The target is the flagellar protein FlgN from an Aerophobetes bacterium.

Target sequence: MREVNELTKVLKKQLSLYENLDKLCQQEEKAIVEGDLKKLEETVREEEKIFTQMRVWERLRVTLVKILKEKLSLSEKTTFSELVKRLEKVHPSCQLEDLRKKIISKISDINQVNRRNISLLEYSVKLIDEYFRRLTGTKTASTYTSQGKARVEEQTRKLLNRIT

Starting minibinder sequence: MEEEEEEEDDEEEKELQRFMTLSELRNYEEHLLIKLILVEIKMKLGSDDDDDEEEDEEEIERIKRKIEIVRKRIKEKE

Predicted starting complex, target first:
Amino acid sequence: MREVNELTKVLKKQLSLYENLDKLCQQEEKAIVEGDLKKLEETVREEEKIFTQMRVWERLRVTLVKILKEKLSLSEKTTFSELVKRLEKVHPSCQLEDLRKKIISKISDINQVNRRNISLLEYSVKLIDEYFRRLTGTKTASTYTSQGKARVEEQTRKLLNRIT
Amino acid sequence: MEEEEEEEDDEEEKELQRFMTLSELRNYEEHLLIKLILVEIKMKLGSDDDDDEEEDEEEIERIKRKIEIVRKRIKEKE
Repeated sequence: MREVNELTKVLKKQLSLYENLDKLCQQEEKAIVEGDLKKLEETVREEEKIFTQMRVWERLRVTLVKILKEKLSLSEKTTFSELVKRLEKVHPSCQLEDLRKKIISKISDINQVNRRNISLLEYSVKLIDEYFRRLTGTKTASTYTSQGKARVEEQTRKLLNRIT
Repeated sequence: MEEEEEEEDDEEEKELQRFMTLSELRNYEEHLLIKLILVEIKMKLGSDDDDDEEEDEEEIERIKRKIEIVRKRIKEKE
């Protein structure tokens, strides 16, 4: 069945994209920890390219799933897991269930690294906020202008960037 | 009660994002978008455990709220 072969090709491509994203997220974490801003920017740009491809290939997967459900007279409510199990009974060489499990596992790996990277950014910003409040603590008890606060925040960020 | 807790979370998120540069905001948005699409894809690929589905739906909503805030902040700085 041609659509089963195309679905297998799509899942293999998606797994490859997610494996690459996982590597990029790990490279990003290392760049953040080492304070290598040039490498960080390069890595984030590569992640953007993969994200764009992820959207395209996911749309193709969804389209193929819709076609397969129609051809097999399956309900639109049929889950992807159920569809894959039915297809493997007829086409055991397509490896669809194995690919599904590998993709889910890789997504979990990416979520863990991405969560750490988000936390590192949030922590860095919270350190700047805490330093700013210590620097301007007496001024926040009076009528403090937002322009003065923004200037101090900029100076604090410059100092933090030099340290990291 | 639930609206009060969400409003407090939104204000905390807005305060965090206030100190981000435009470059950091764009990076933060990208990571949130990646996380959102991955959770949505995971749900579509399925789990045999219905409890995971409820947890993922809650996470999706939290991510969407953060994305709304960061996009507004980016627009303000552009």

All structures and binding changes described here are computational predictions, not experimental observations.

When introduced together into the starting binder, L16R and H31W are predicted to impair binding. In the binder's first helix, R16 forms a salt bridge with target E122 but gives up the leucine's contacts with V125 and K126. In the second helix, W31 keeps the histidine's hydrogen bonds and additionally reaches target I32, N117 and L121. Binder K44 loses its salt bridge to target E58. The cost cannot be assigned to either mutation, and the starting design remains the baseline.

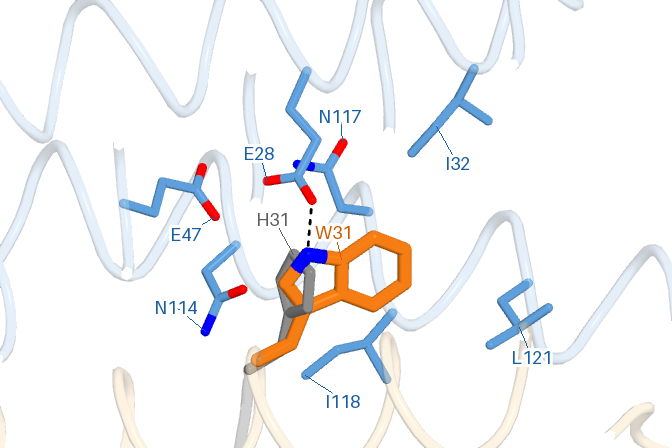
H31W near target E28, N114, I118 and L121, with the old side chain in gray, the new one in orange and target residues in blue. Here and below, any dashes link polar atoms that lie close in one sampled model; the text follows the consensus of the predictions, so the two can differ.

The pairing of Y28F with D48T merits attention because it greatly weakens predicted binding. Without its hydroxyl, binder residue 28 loses both its hydrogen bond and its packing with target E122, retaining only L121. T48, in a binder loop, grazes target R100, and the pose shifts. The lost hydrogen bond is a plausible cause, although it is not tested alone. Neither mutation is kept.

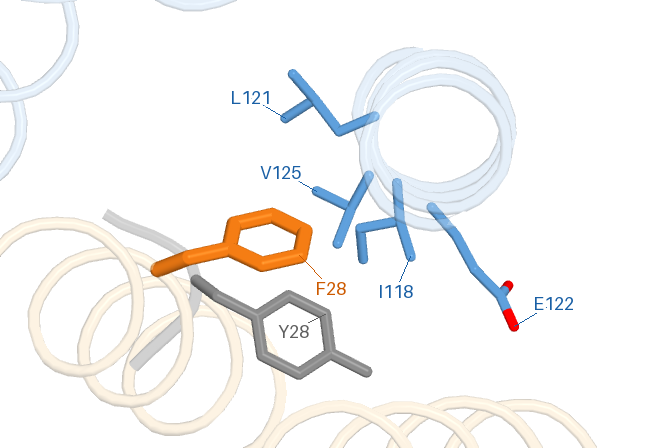
Y28F beside target I118, L121, E122 and V125.

The next variant carries L16V, and its predicted affinity is much lower. The shorter valine still meets target E122 and K126 but no longer reaches V125, while binder E30 and H31 also lose contacts. Valine's branching near the backbone is unfavorable in helices and may contribute, but the contacts alone do not explain so large a drop. The baseline stands.

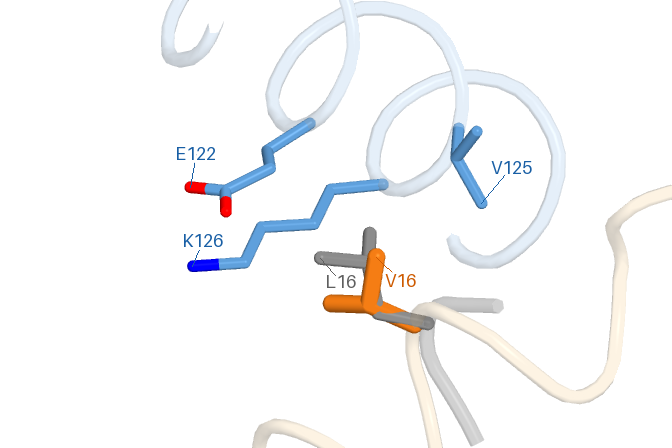
L16V near target E122, V125 and K126.

Introduced together, I41R and G46E are predicted to impair binding severely. Binder I41 lies against target E58 and I107, and the backbone of loop residue G46 hydrogen-bonds to target R100. The variant adopts a different pose, in which R41 forms salt bridges with target E28 and E47 and E46 has no stable partner. A long, charged side chain probably fits poorly beside I107, though replacing the flexible glycine may also matter. Both mutations are discarded.

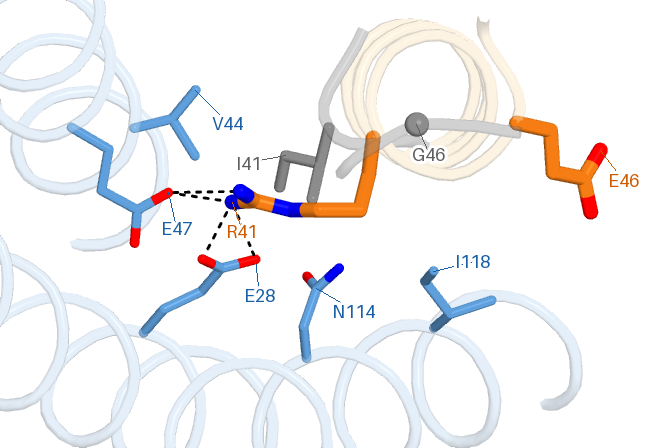
I41R and G46E, with the old binder superposed on the new pose, shown with target E28, V44, E47, N114 and I118.

The N27S and I41L variant is of interest because it weakens predicted binding. Binder S27 hydrogen-bonds to target E28, which the asparagine only brushes. L41 keeps target I107 but trades E58 for Y18, and nearby binder residues I37, L38 and K42 each lose some packing. Side-chain shape at position 41 may therefore matter as well as hydrophobicity, but the two effects are not separated. The baseline is unchanged.

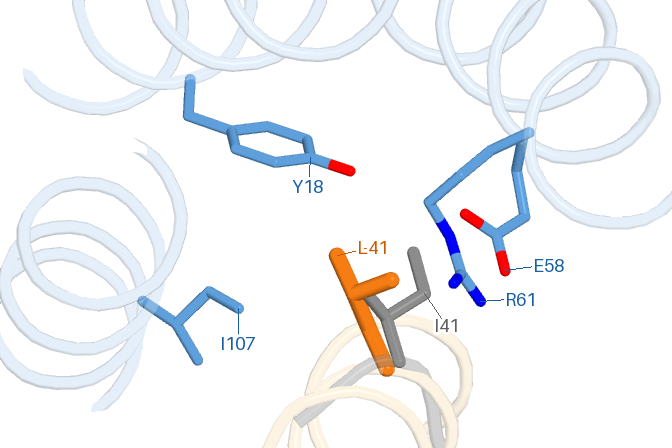
I41L among target Y18, E58, R61 and I107.

With L32I, predicted affinity falls sharply. Binder L32 makes only glancing contact with target I118, and the isoleucine makes no steady contact; binder L16 also loses its contact with target E122. These small differences do not account for the result, which might instead reflect how the branched side chain sits within the binder. L32 is retained.

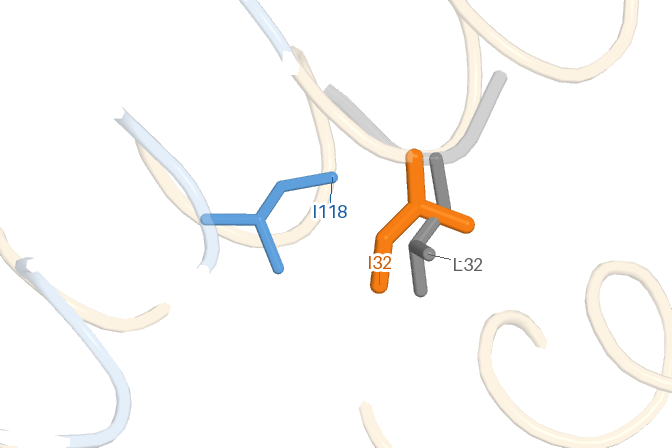
L32I beside target I118.

When E15V and L38D are introduced, binding is predicted to weaken. Binder position 15 has no steady target contact in either form. L38, however, rests against the hydrophobic target residues M54, I107 and I110, all of which the aspartate abandons as the binder takes a different pose. The cost of burying a carboxylate there is the likeliest explanation. The pair is not carried forward.

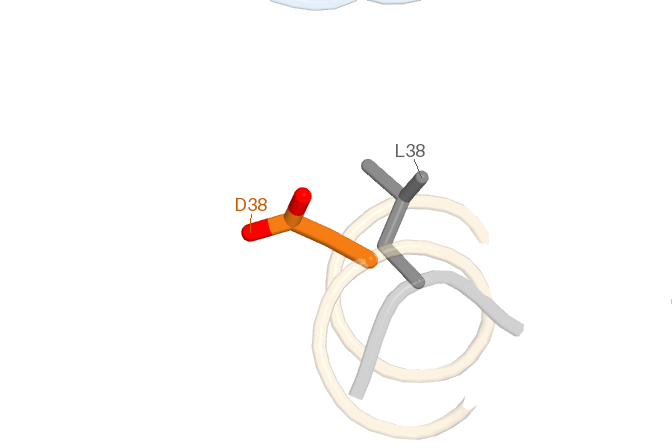
L38D, with the old binder superposed on the new pose and no target residue close enough to draw.

I37K deserves a look because it is predicted to impair binding greatly. In the baseline, binder I37 lies against target F51 and R55. The lysine variant cannot be placed on the target with confidence, so its contacts are unknown. A positive charge next to R55, replacing a nonpolar partner for F51, would plausibly be unfavorable. I37 stays.

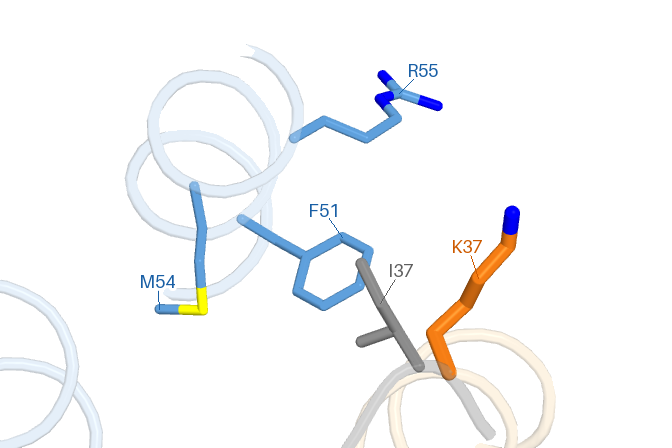
I37K with target F51, M54 and R55.

For E24P, predicted affinity is essentially maintained. Binder E24, early in the second helix, contacts target L121 and forms a salt bridge with R157, whereas proline only skims V125 and I128. The pose shifts: binder L16 leaves target E122 and V125, while binder Q17 finds target F132 and binder M20 finds target L159 and I163. The new packing may offset the losses. The baseline is kept.

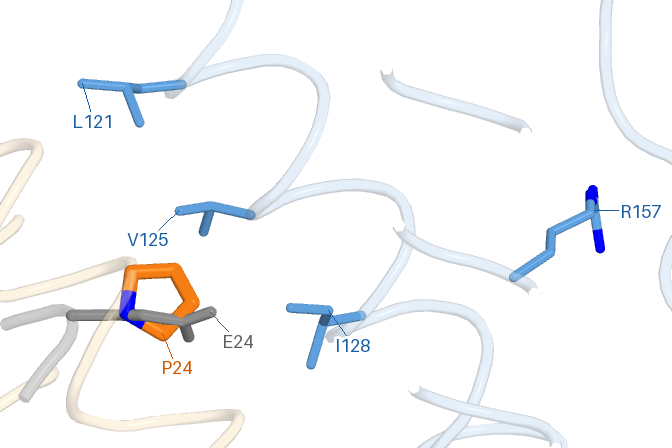
E24P with target L121, V125, I128 and R157.

In this binder, L33M is predicted to have little effect on binding. Methionine lies against target F51 just as leucine does, suggesting that either flexible, nonpolar side chain can cover this part of the ring. The mutation is not adopted.

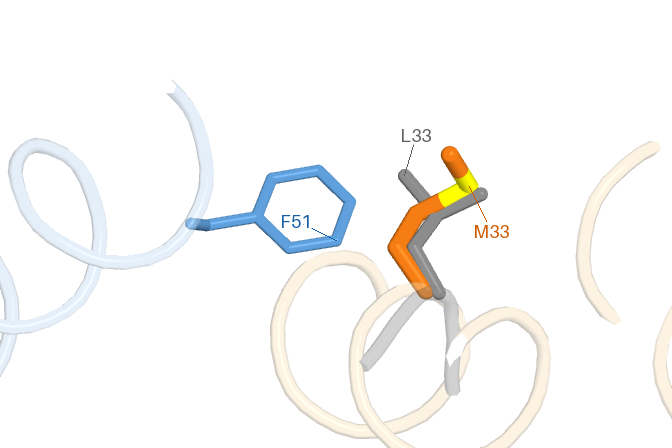
L33M beside target F51.

The combination of R18K and Y28N is notable because it greatly weakens predicted binding. Binder position 18 has no steady target contact before or after. N28 lacks the tyrosine's reach, loses the hydrogen bond to target E122 and only brushes I118, L121 and E122, and the pose shifts. Together with the Y28F variant, this points to a need for tyrosine, although both variants carry a second mutation. The baseline stands.

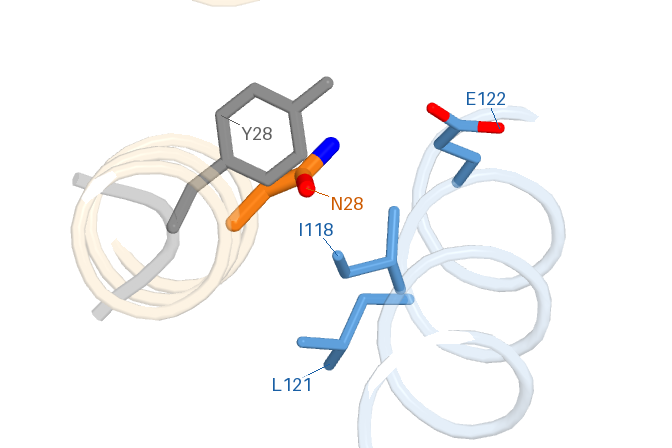
Y28N near target I118, L121 and E122.

The next variant combines F19P and G46A, and predicted affinity is about the same. Binder F19 contacts target D129 and makes a backbone hydrogen bond to R157; in a shifted pose, proline meets I128 instead. Binder A46 loses the glycine's hydrogen bond to target R100 and sits loosely near S81, R100 and I104. Neither hydrogen bond appears indispensable, and neither mutation is kept.

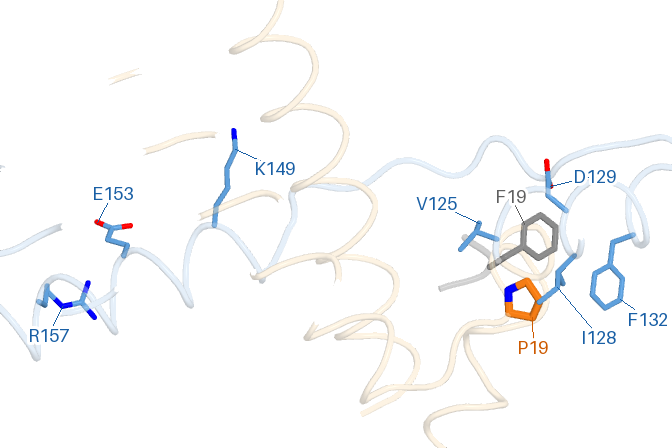
F19P with target V125, I128, D129, F132 and R157.

When introduced alone, I41V is predicted to leave binding largely unchanged. Valine preserves the contacts with target E58 and I107, and binder I37 gains one with target M54. Unlike leucine and arginine, valine shares isoleucine's branching near the backbone, which may be what this site favors. The baseline retains I41.

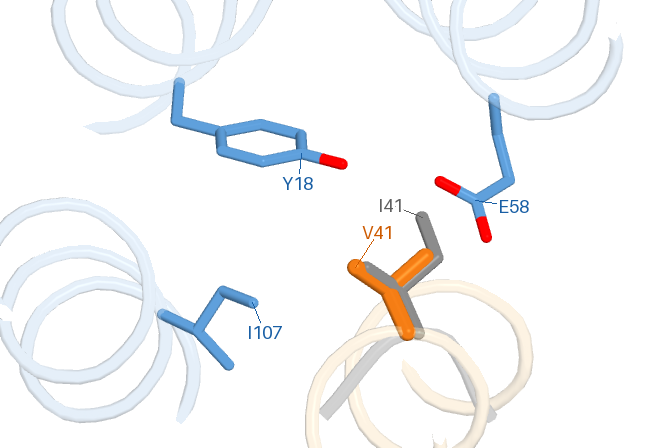
I41V among target Y18, E58 and I107.

I34Y with I37M merits a look because it impairs predicted binding. Both binder residues stay against target F51, and M37 keeps R55 while adding M54. Farther away, binder Y28 loses target L121, and binder E30 loses its hydrogen bond to the backbone of target E48. The larger residues may crowd F51 and unsettle the helix, but neither is tested alone. Both are dropped.

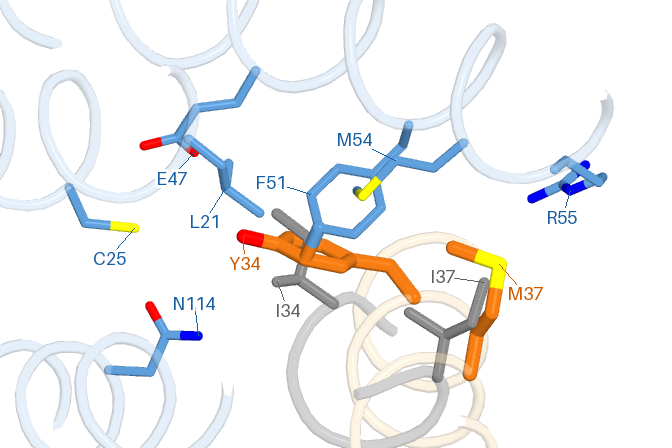
I34Y and I37M with target L21, F51, M54 and R55.

With E30L, predicted affinity improves. Binder E30 hydrogen-bonds to the backbone of target E48 but holds its negative charge close to the acidic E47 and E48. Leucine rests against both and also reaches F51, while binder I34 gains target L21 and binder I37 gains target M54. Relief of repulsion and added nonpolar packing probably outweigh the lost hydrogen bond. This variant becomes the baseline.

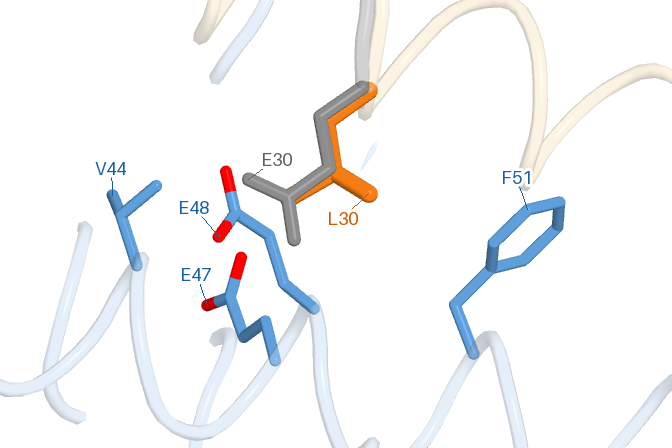
E30L among target V44, E47, E48 and F51.

Introduced into the new baseline, L16Q and D48L are predicted to have little net effect on binding. Binder Q16 loses target V125 and K126 but stays against E122 and hydrogen-bonds to its backbone. Binder L48 meets target K101 and I104, where the aspartate has no steady contact. A loss and a gain may cancel, or both may be small; either way, contact between binder position 16 and target V125 is not strictly required. Neither mutation is carried forward.

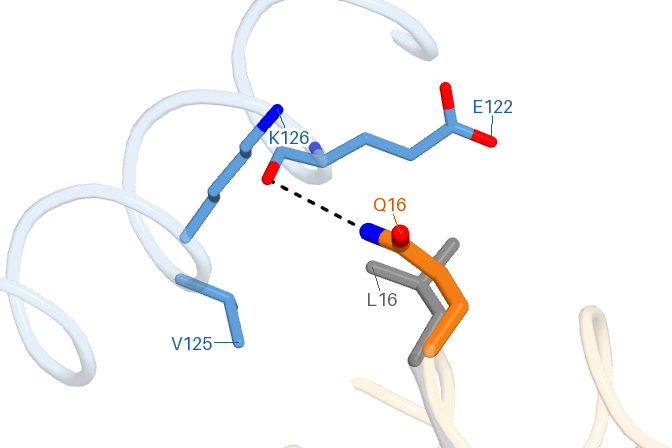
L16Q near target E122, V125 and K126.

The pairing of K35L with V39I is of interest because it improves predicted binding. Binder K35 places a positive charge near target R115, whereas leucine lies against N111 and R115 without that repulsion. Binder I39 brushes the same residues, with which the valine has no steady contact. Binder H31 also gains a hydrogen bond to target E47, and binder L38 reaches target Y18. Removing the charge conflict is a likely contributor, although the mutations are not separated. Both join E30L in the baseline.

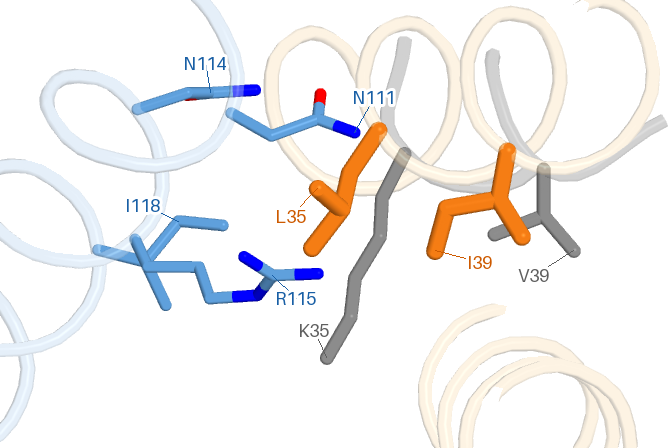
K35L and V39I with target N111, N114, R115 and I118.

For E24R, predicted affinity is roughly maintained. Binder residue 24 exchanges its contact with target L121 for a hydrogen bond to S124. As the pose shifts, binder D10 and E13 form salt bridges with target K139, and binder L16 leaves target E122 and V125. As with E24P, the first helix seems able to settle elsewhere at little cost. The baseline is unchanged.

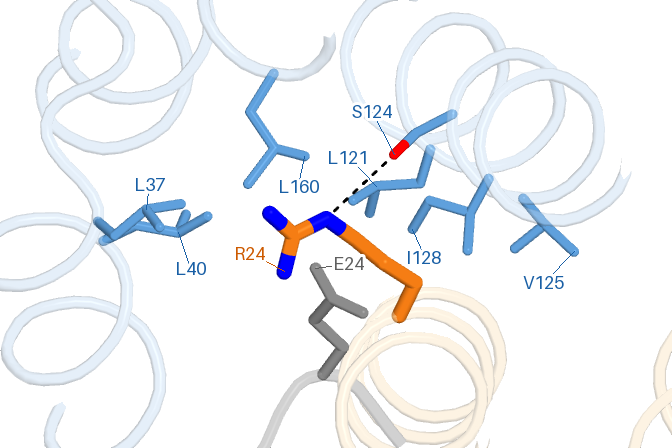
E24R with target L121, S124, V125 and I128.

The best design thus carries E30L, K35L and V39I. It has a confidently modelled interface and is predicted to bind much better than the starting design.

Final sequence: MEEEEEEEDDEEEKELQRFMTLSELRNYELHLLILLILIEIKMKLGSDDDDDEEEDEEEIERIKRKIEIVRKRIKEKE

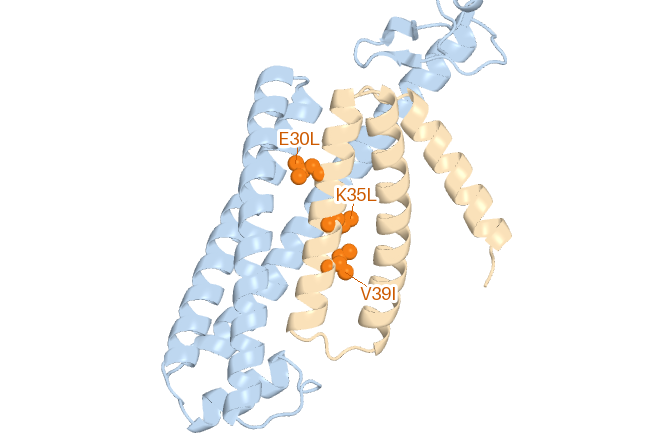
The final complex, with the target in pale blue, the binder in pale orange and side chains that differ from the start as orange spheres.

The predictions favor a binder whose second helix presents a largely nonpolar face to FlgN. Binder L30, L33, I34 and I37 surround target F51, binder L38 meets target Y18, M54, I107 and I110, and binder position 41 suits isoleucine or valine beside target I107. Binder L45, never varied, extends this face to target F80, I103 and I104. The clearest opportunities lie where the binder repeats a nearby target charge: leucine is favored over glutamate at position 30, facing target E47 and E48, and over lysine at position 35, facing target R115, the latter in combination with I39.

Among polar contacts, the predictions support keeping binder Y28, with its hydrogen bond to target E122. Binder H31 hydrogen-bonds to target E28, E47 and N114, and binder K44 pairs with target E58, though their individual worth is untested. Binder positions 19 and 24 appear tolerant, and position 33 accepts methionine. The predictions disfavor lysine at 37, valine at 16 and isoleucine at 32. On the evidence of paired mutations, they also argue against aspartate at 38, arginine or leucine at 41, and enlarging 34 and 37 together.